A protein surface that mixes oily and charged side chains poses a double problem: a binder must cover the nonpolar patches without stranding nearby charges away from water. The site studied here, on a co-chaperone DjlA N-terminal domain-containing protein from Desulfuromonadales, was such a surface, and the binder was a helical minibinder of 69 residues.

Target sequence: MGIFDKLLGKEAKLTPKSAFALAILSLIAADGQVDEEEFLYLRRLFKGDQSALEQAVKVLRGGASVRDCVPMVAATLDDKQKKVVMANLVDLAMADGHLAGTEKEMLTLYLEAFKMSEADIRPIVDVMATKNNFAAF

Starting binder sequence: MSKFEKFKKEMFEKLDNANASSKDEAEKVYLDLFYDSALFFVKNPDVDDDDFSSFFRKLREAYRERFLQ

All structures and outcomes below came from computation, and no affinity was measured. At the start, the binder's second helix lay across the target's Leu25, Ile28, Phe39, Leu42, Leu53 and Val57, while its third helix approached Phe39 and the acidic Asp35 and Glu36. Each trial made a change to the parent, meaning the best design up to that point, and was compared with it.

The first trial, F56W, replaced a phenylalanine in the binder's third helix that rested against the target's Phe39. Predicted binding was improved, and this design became the parent. Trp56 kept that contact, reached the target's loop residue Val34 and formed a hydrogen bond to its backbone. The indole probably suited this spot because it offers both a broad nonpolar face and an NH donor, which phenylalanine lacks.

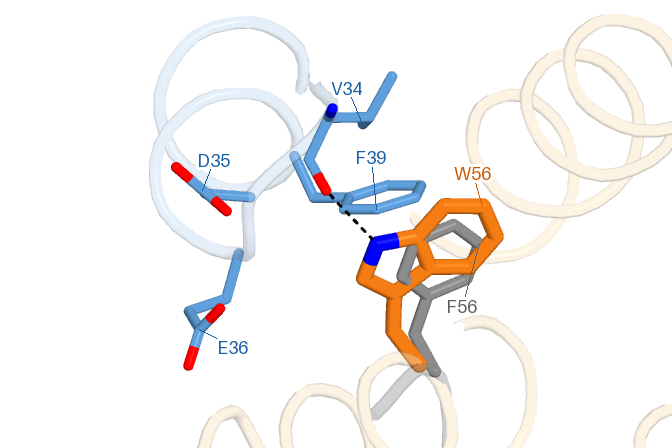
F56W beside the target's Val34, Asp35, Glu36 and Phe39, with the old side chain in gray, the new one in orange and target residues in blue. Dashes in these pictures mark polar contacts in a single prediction; the description keeps to bonds found in a majority of the models.

F34Y added a hydroxyl to the binder's Phe34, a second-helix residue nestled among the target's Leu25, Ile28, Val34, Phe39 and Leu42. The change was predicted to be deleterious and was dropped. Tyr34 no longer touched Leu25, binder Trp56 lost its packing against target Val34, and the backbone of binder Asn44 lost a hydrogen bond to target Arg43. A likely explanation is that the hydroxyl was poorly accommodated in such oily surroundings.

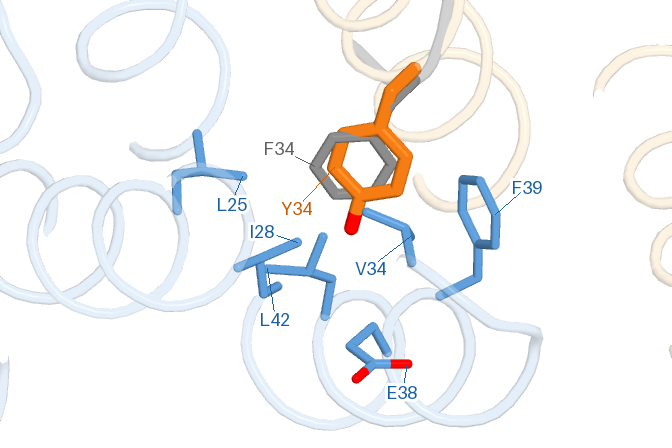
F34Y with the target's Leu25, Ile28, Val34, Glu38, Phe39 and Leu42.

F41Y made the same substitution farther along the helix, where binder Phe41 lay against the target's Phe39, Leu40 and Arg43 and hydrogen-bonded to Arg43 through its backbone. Predicted binding was unchanged, so the parent stayed. Tyr41 reproduced these interactions, suggesting that there was room for a hydroxyl here but no useful partner for it.

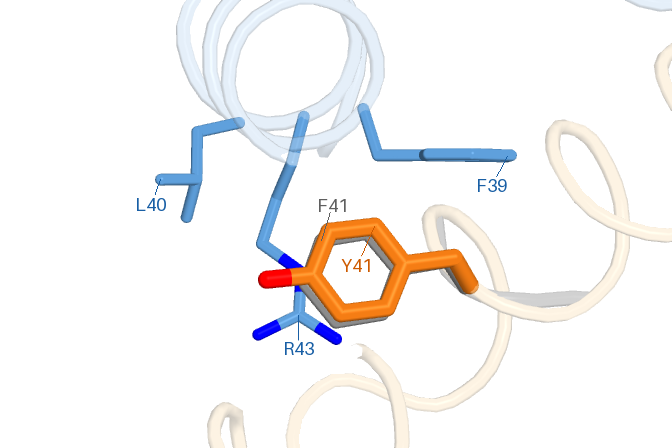
F41Y with the target's Phe39, Leu40 and Arg43.

E27W placed a large ring early in the second helix, where binder Glu27 only grazed the target's Ala29 and Gly32. It was predicted to be neutral and was not kept. Trp27 settled against Gly32, and binder Tyr30 switched its hydrogen bond from the backbone of target Val34 to that of Gly32. The backbones of binder Phe41 and Asn44 lost their bonds to target Arg43. The added bulk apparently rearranged contacts with no net gain.

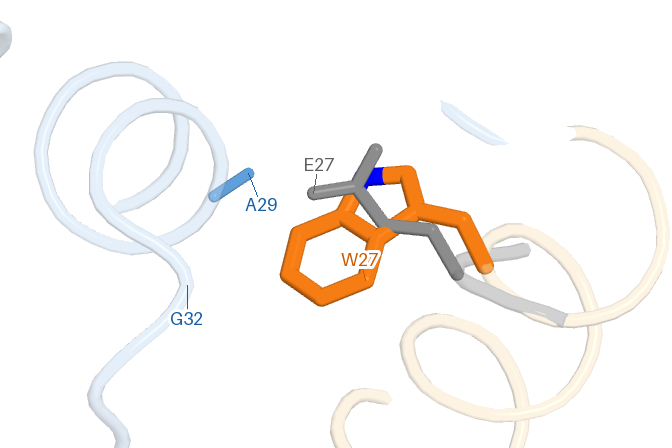
E27W with the target's Ala29 and Gly32.

In the third helix, F52L exchanged binder Phe52, another neighbor of the target's Phe39, for a smaller aliphatic residue. This left predicted binding unchanged, and Phe52 was retained. Leu52 still met Phe39. Binder Pro45 and Trp56 gained contact with target Lys47 and Asp35, respectively, while binder Phe41 drew away from target Leu40 and Arg43. A nonpolar side chain seemed sufficient at position 52, aromatic or not.

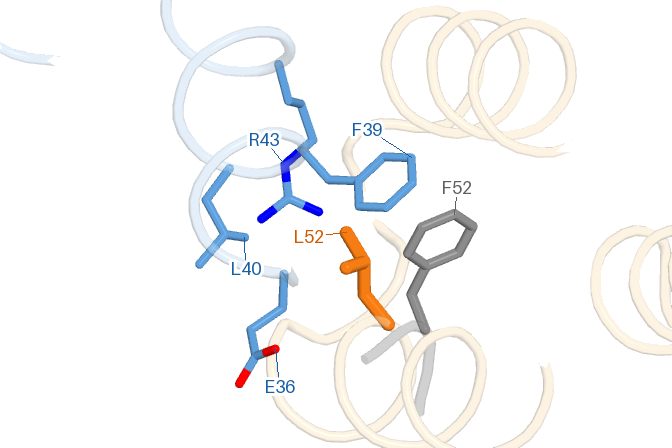
F52L with the target's Glu36, Phe39, Leu40 and Arg43.

D32W removed a charge from the second helix, where binder Asp32 formed both a salt bridge and a backbone hydrogen bond with the target's Arg61. The predicted effect was neutral, and the parent stood. Trp32 kept the backbone bond and lay against the arginine, and binder Lys14 was no longer near that like charge. These effects may have offset the lost salt bridge, or the bridge may have contributed little.

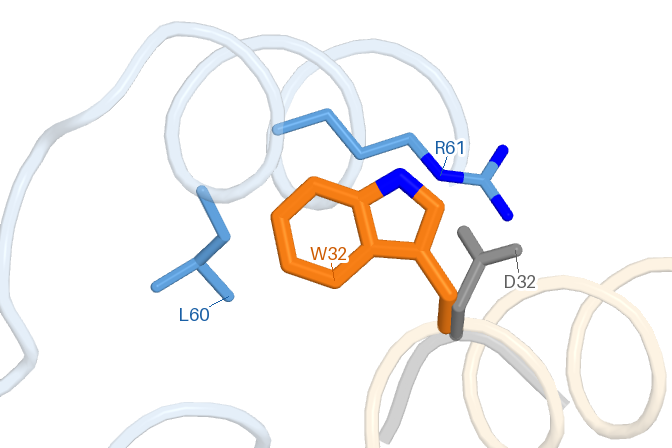
D32W with the target's Leu60 and Arg61.

V42F enlarged binder Val42, which sat near the end of the second helix among the target's Leu42, Arg43, Phe46 and Leu53. Predicted binding was sharply reduced, and the change was discarded. Phe42 lost contact with Leu42 and extended toward the target's Lys47, Asp49 and Gln50, while binder Asn44 lost its backbone bond to Arg43. The ring was probably too large for the recess that held valine and was pushed toward more polar residues. Reaching new neighbors did not amount to fitting better.

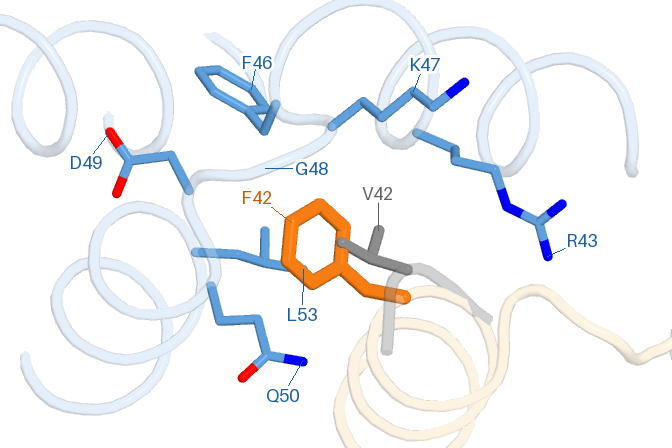
V42F with the target's Arg43, Phe46, Lys47, Gly48, Asp49, Gln50 and Leu53.

F34M returned to binder Phe34 and its pocket of target Leu25, Ile28, Val34, Phe39 and Leu42, this time with a flexible side chain. Predicted binding was unchanged, and the parent kept its phenylalanine. Met34 touched Ile28, Val34 and Phe39 but neither leucine. Because methionine also gave up Leu25, that loss alone could not readily explain the tyrosine result, which pointed instead to the hydroxyl's polarity or added length.

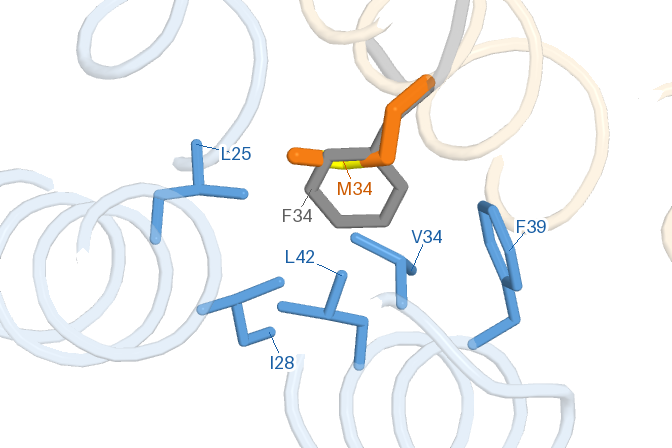
F34M with the target's Leu25, Ile28, Val34, Phe39 and Leu42.

D32S put a small, uncharged residue in place of binder Asp32, the salt-bridge partner of target Arg61. This change was predicted to be neutral and was set aside. Ser32 preserved the backbone bond and formed a side-chain hydrogen bond to the arginine. With both serine and tryptophan tolerated, the negative charge looked dispensable, perhaps because binder Asp36 also paired with Arg61.

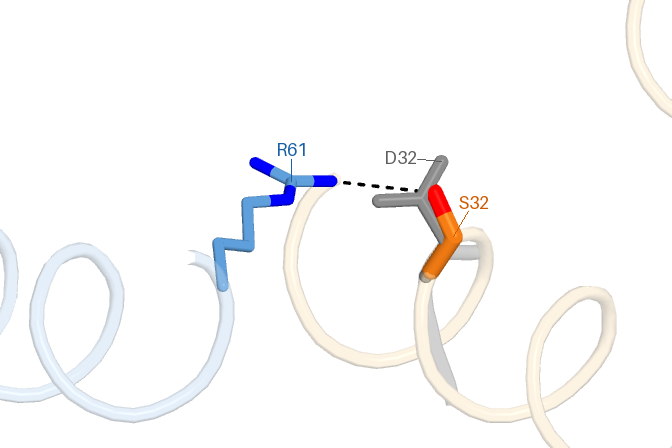
D32S with the target's Arg61.

Next door, L31V shortened binder Leu31, which leaned on the target's Ala29. Predicted binding stayed unchanged, as did the parent. Val31 scarcely reached the alanine, so this small contact probably contributed little.

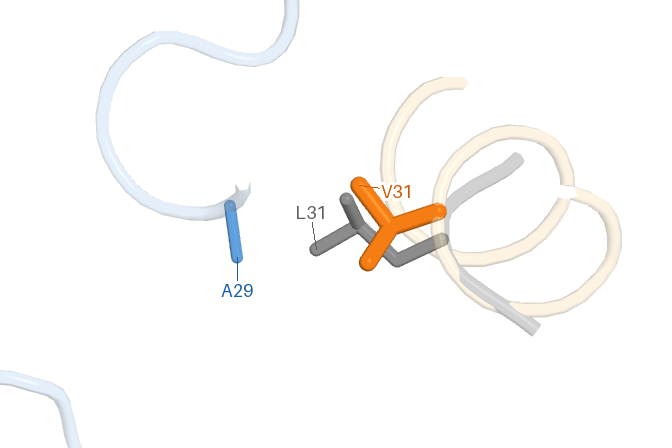
L31V with the target's Ala29.

A38K introduced a long, charged side chain midway along the second helix, where binder Ala38 faced the target's Phe39. The change was predicted to be strongly deleterious and was rejected. The complex could not be modelled with confidence, leaving no new contacts to interpret. Judging from the parent, lysine would have had to crowd into the nonpolar center of the interface and bury its charge near the target's positive Arg43.

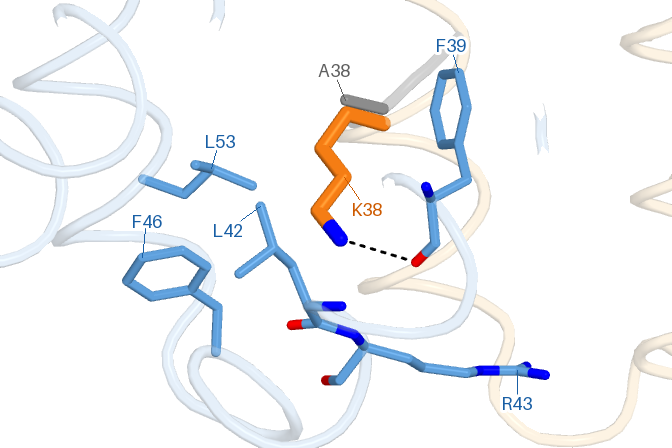
A38K with the target's Phe39, Leu42, Arg43, Phe46 and Leu53.

S53F swapped a small polar residue for an aromatic one in the third helix, where binder Ser53 touched only the target's Glu36. It was predicted to be beneficial, and the design carrying both Trp56 and Phe53 became the parent. Phe53 stayed against Glu36 and also covered the target's Phe39 and Leu40, nonpolar surface that serine had not reached. That coverage apparently outweighed the loss of the backbone bonds from binder Phe41 and Asn44 to target Arg43, and of binder Val42's contact with target Phe46.

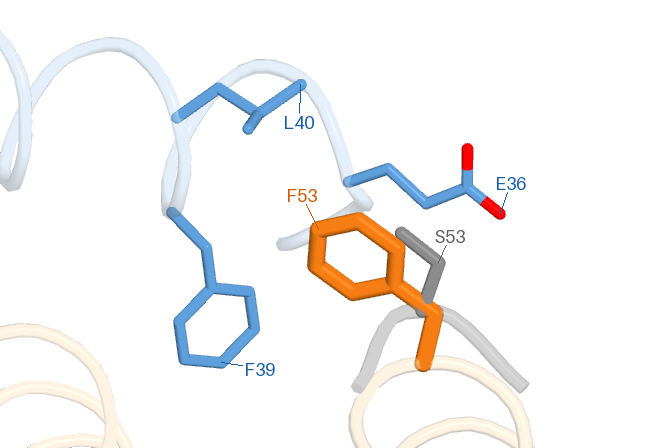
S53F with the target's Glu36, Phe39 and Leu40.

On this new parent, L31I substituted an isomer for binder Leu31, still beside the target's Ala29. The prediction was neutral, and leucine remained. Ile31 maintained the contact, although binder Tyr30 no longer rested on target Val34. As with valine, the exact shape of this aliphatic residue seemed to matter little.

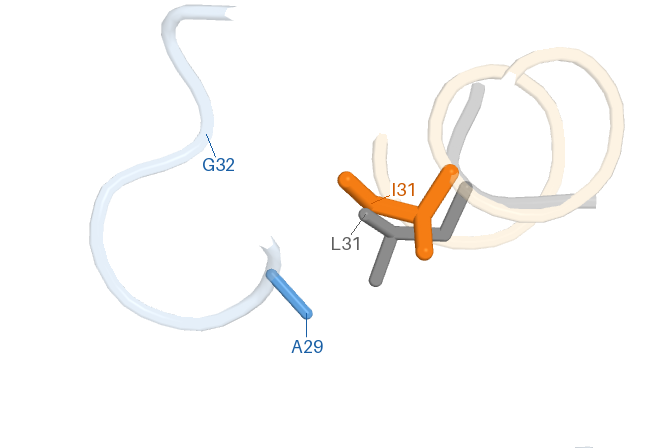
L31I with the target's Ala29 and Gly32.

K43I replaced binder Lys43, which lay along the target's Gln50 and Glu54 at the end of the second helix and formed a salt bridge with the glutamate. Predicted binding was unchanged, so the change was not carried forward. Ile43 touched only Gln50, and binder Val42 regained target Phe46. Salt bridges at an interface rim compete with water, which may explain why this one was expendable.

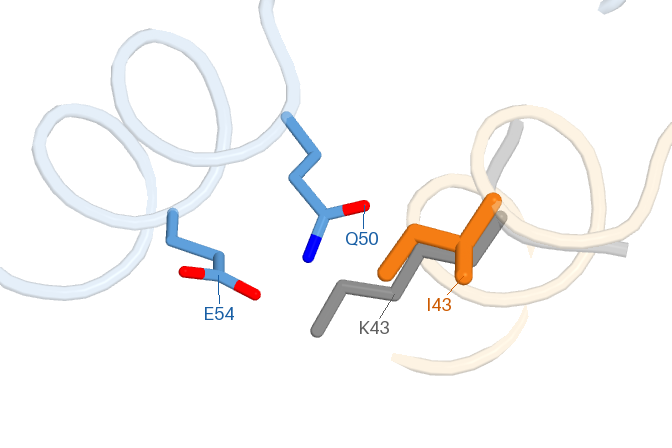
K43I with the target's Gln50 and Glu54.

A38V modestly enlarged binder Ala38, opposite the target's Phe39. It was predicted to be neutral, and alanine was kept. Val38 touched Phe39 and also target Leu42, but binder Phe34 and Val42 both lost that leucine, so packing seemed to be redistributed rather than increased. The contrast with lysine suggested that this position could accept a little more volume if the side chain stayed compact and nonpolar.

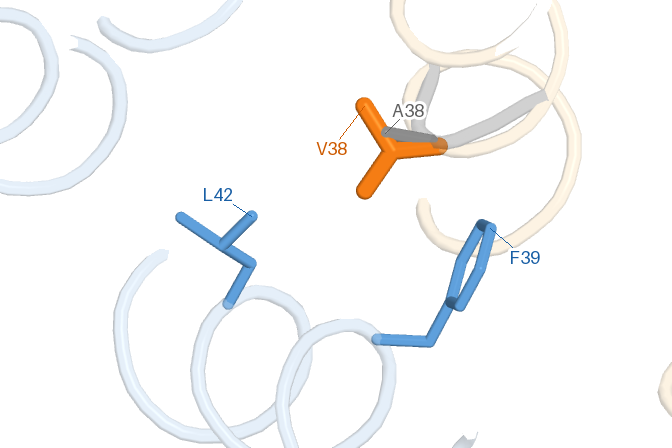
A38V with the target's Phe39 and Leu42.

V42I added one carbon to binder Val42, which in this parent contacted the target's Leu42, Arg43 and Leu53. Predicted binding was unchanged, and the parent stood. Ile42 gave up Leu42, reached target Phe46 and Gln50, and formed a backbone hydrogen bond to Gln50. Phenylalanine had also lost Leu42, so its penalty more likely arose from the size and rigidity of its ring than from that contact alone.

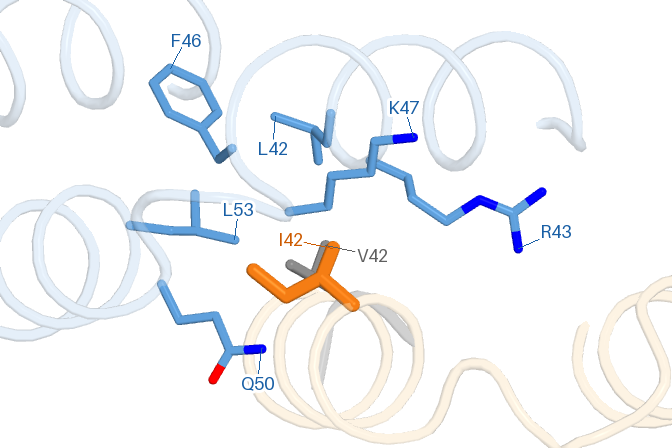
V42I with the target's Leu42, Arg43, Phe46, Lys47, Gln50 and Leu53.

The best design overall was F56W+S53F. Its predicted binding was greatly improved over the start, and its interface was modelled with confidence.

Final binder sequence: MSKFEKFKKEMFEKLDNANASSKDEAEKVYLDLFYDSALFFVKNPDVDDDDFFSFWRKLREAYRERFLQ

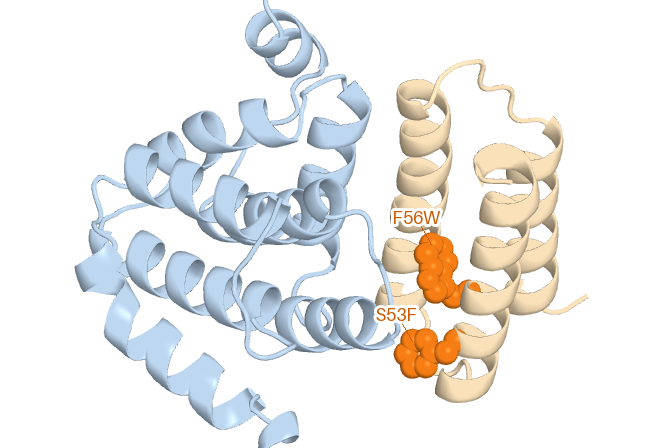
The whole final complex, with the target in pale blue, the binder in pale orange and the side chains that differ from the start as orange spheres.

The predictions favored a binder that surrounded the target's Phe39 with well-fitted nonpolar side chains. On the third helix, this meant tryptophan at binder position 56, which also bonded to the backbone of target Val34, phenylalanine at 53, which extended to target Leu40, and phenylalanine or leucine at 52. On the second helix, they favored phenylalanine or methionine at 34, alanine or valine at 38, and valine or isoleucine at 42, with either phenylalanine or tyrosine at 41. Binder Tyr35 and Leu39 covered the target's Val57 and its neighbors but were never varied.

The peripheral binder positions 27, 31, 32 and 43 tolerated the changes tried without predicted gain, even when a salt bridge was removed. What the predictions disfavored was a poor fit in the nonpolar core: a tyrosine hydroxyl at binder position 34 and, much more strongly, a long charged side chain at 38 or a bulky ring at 42.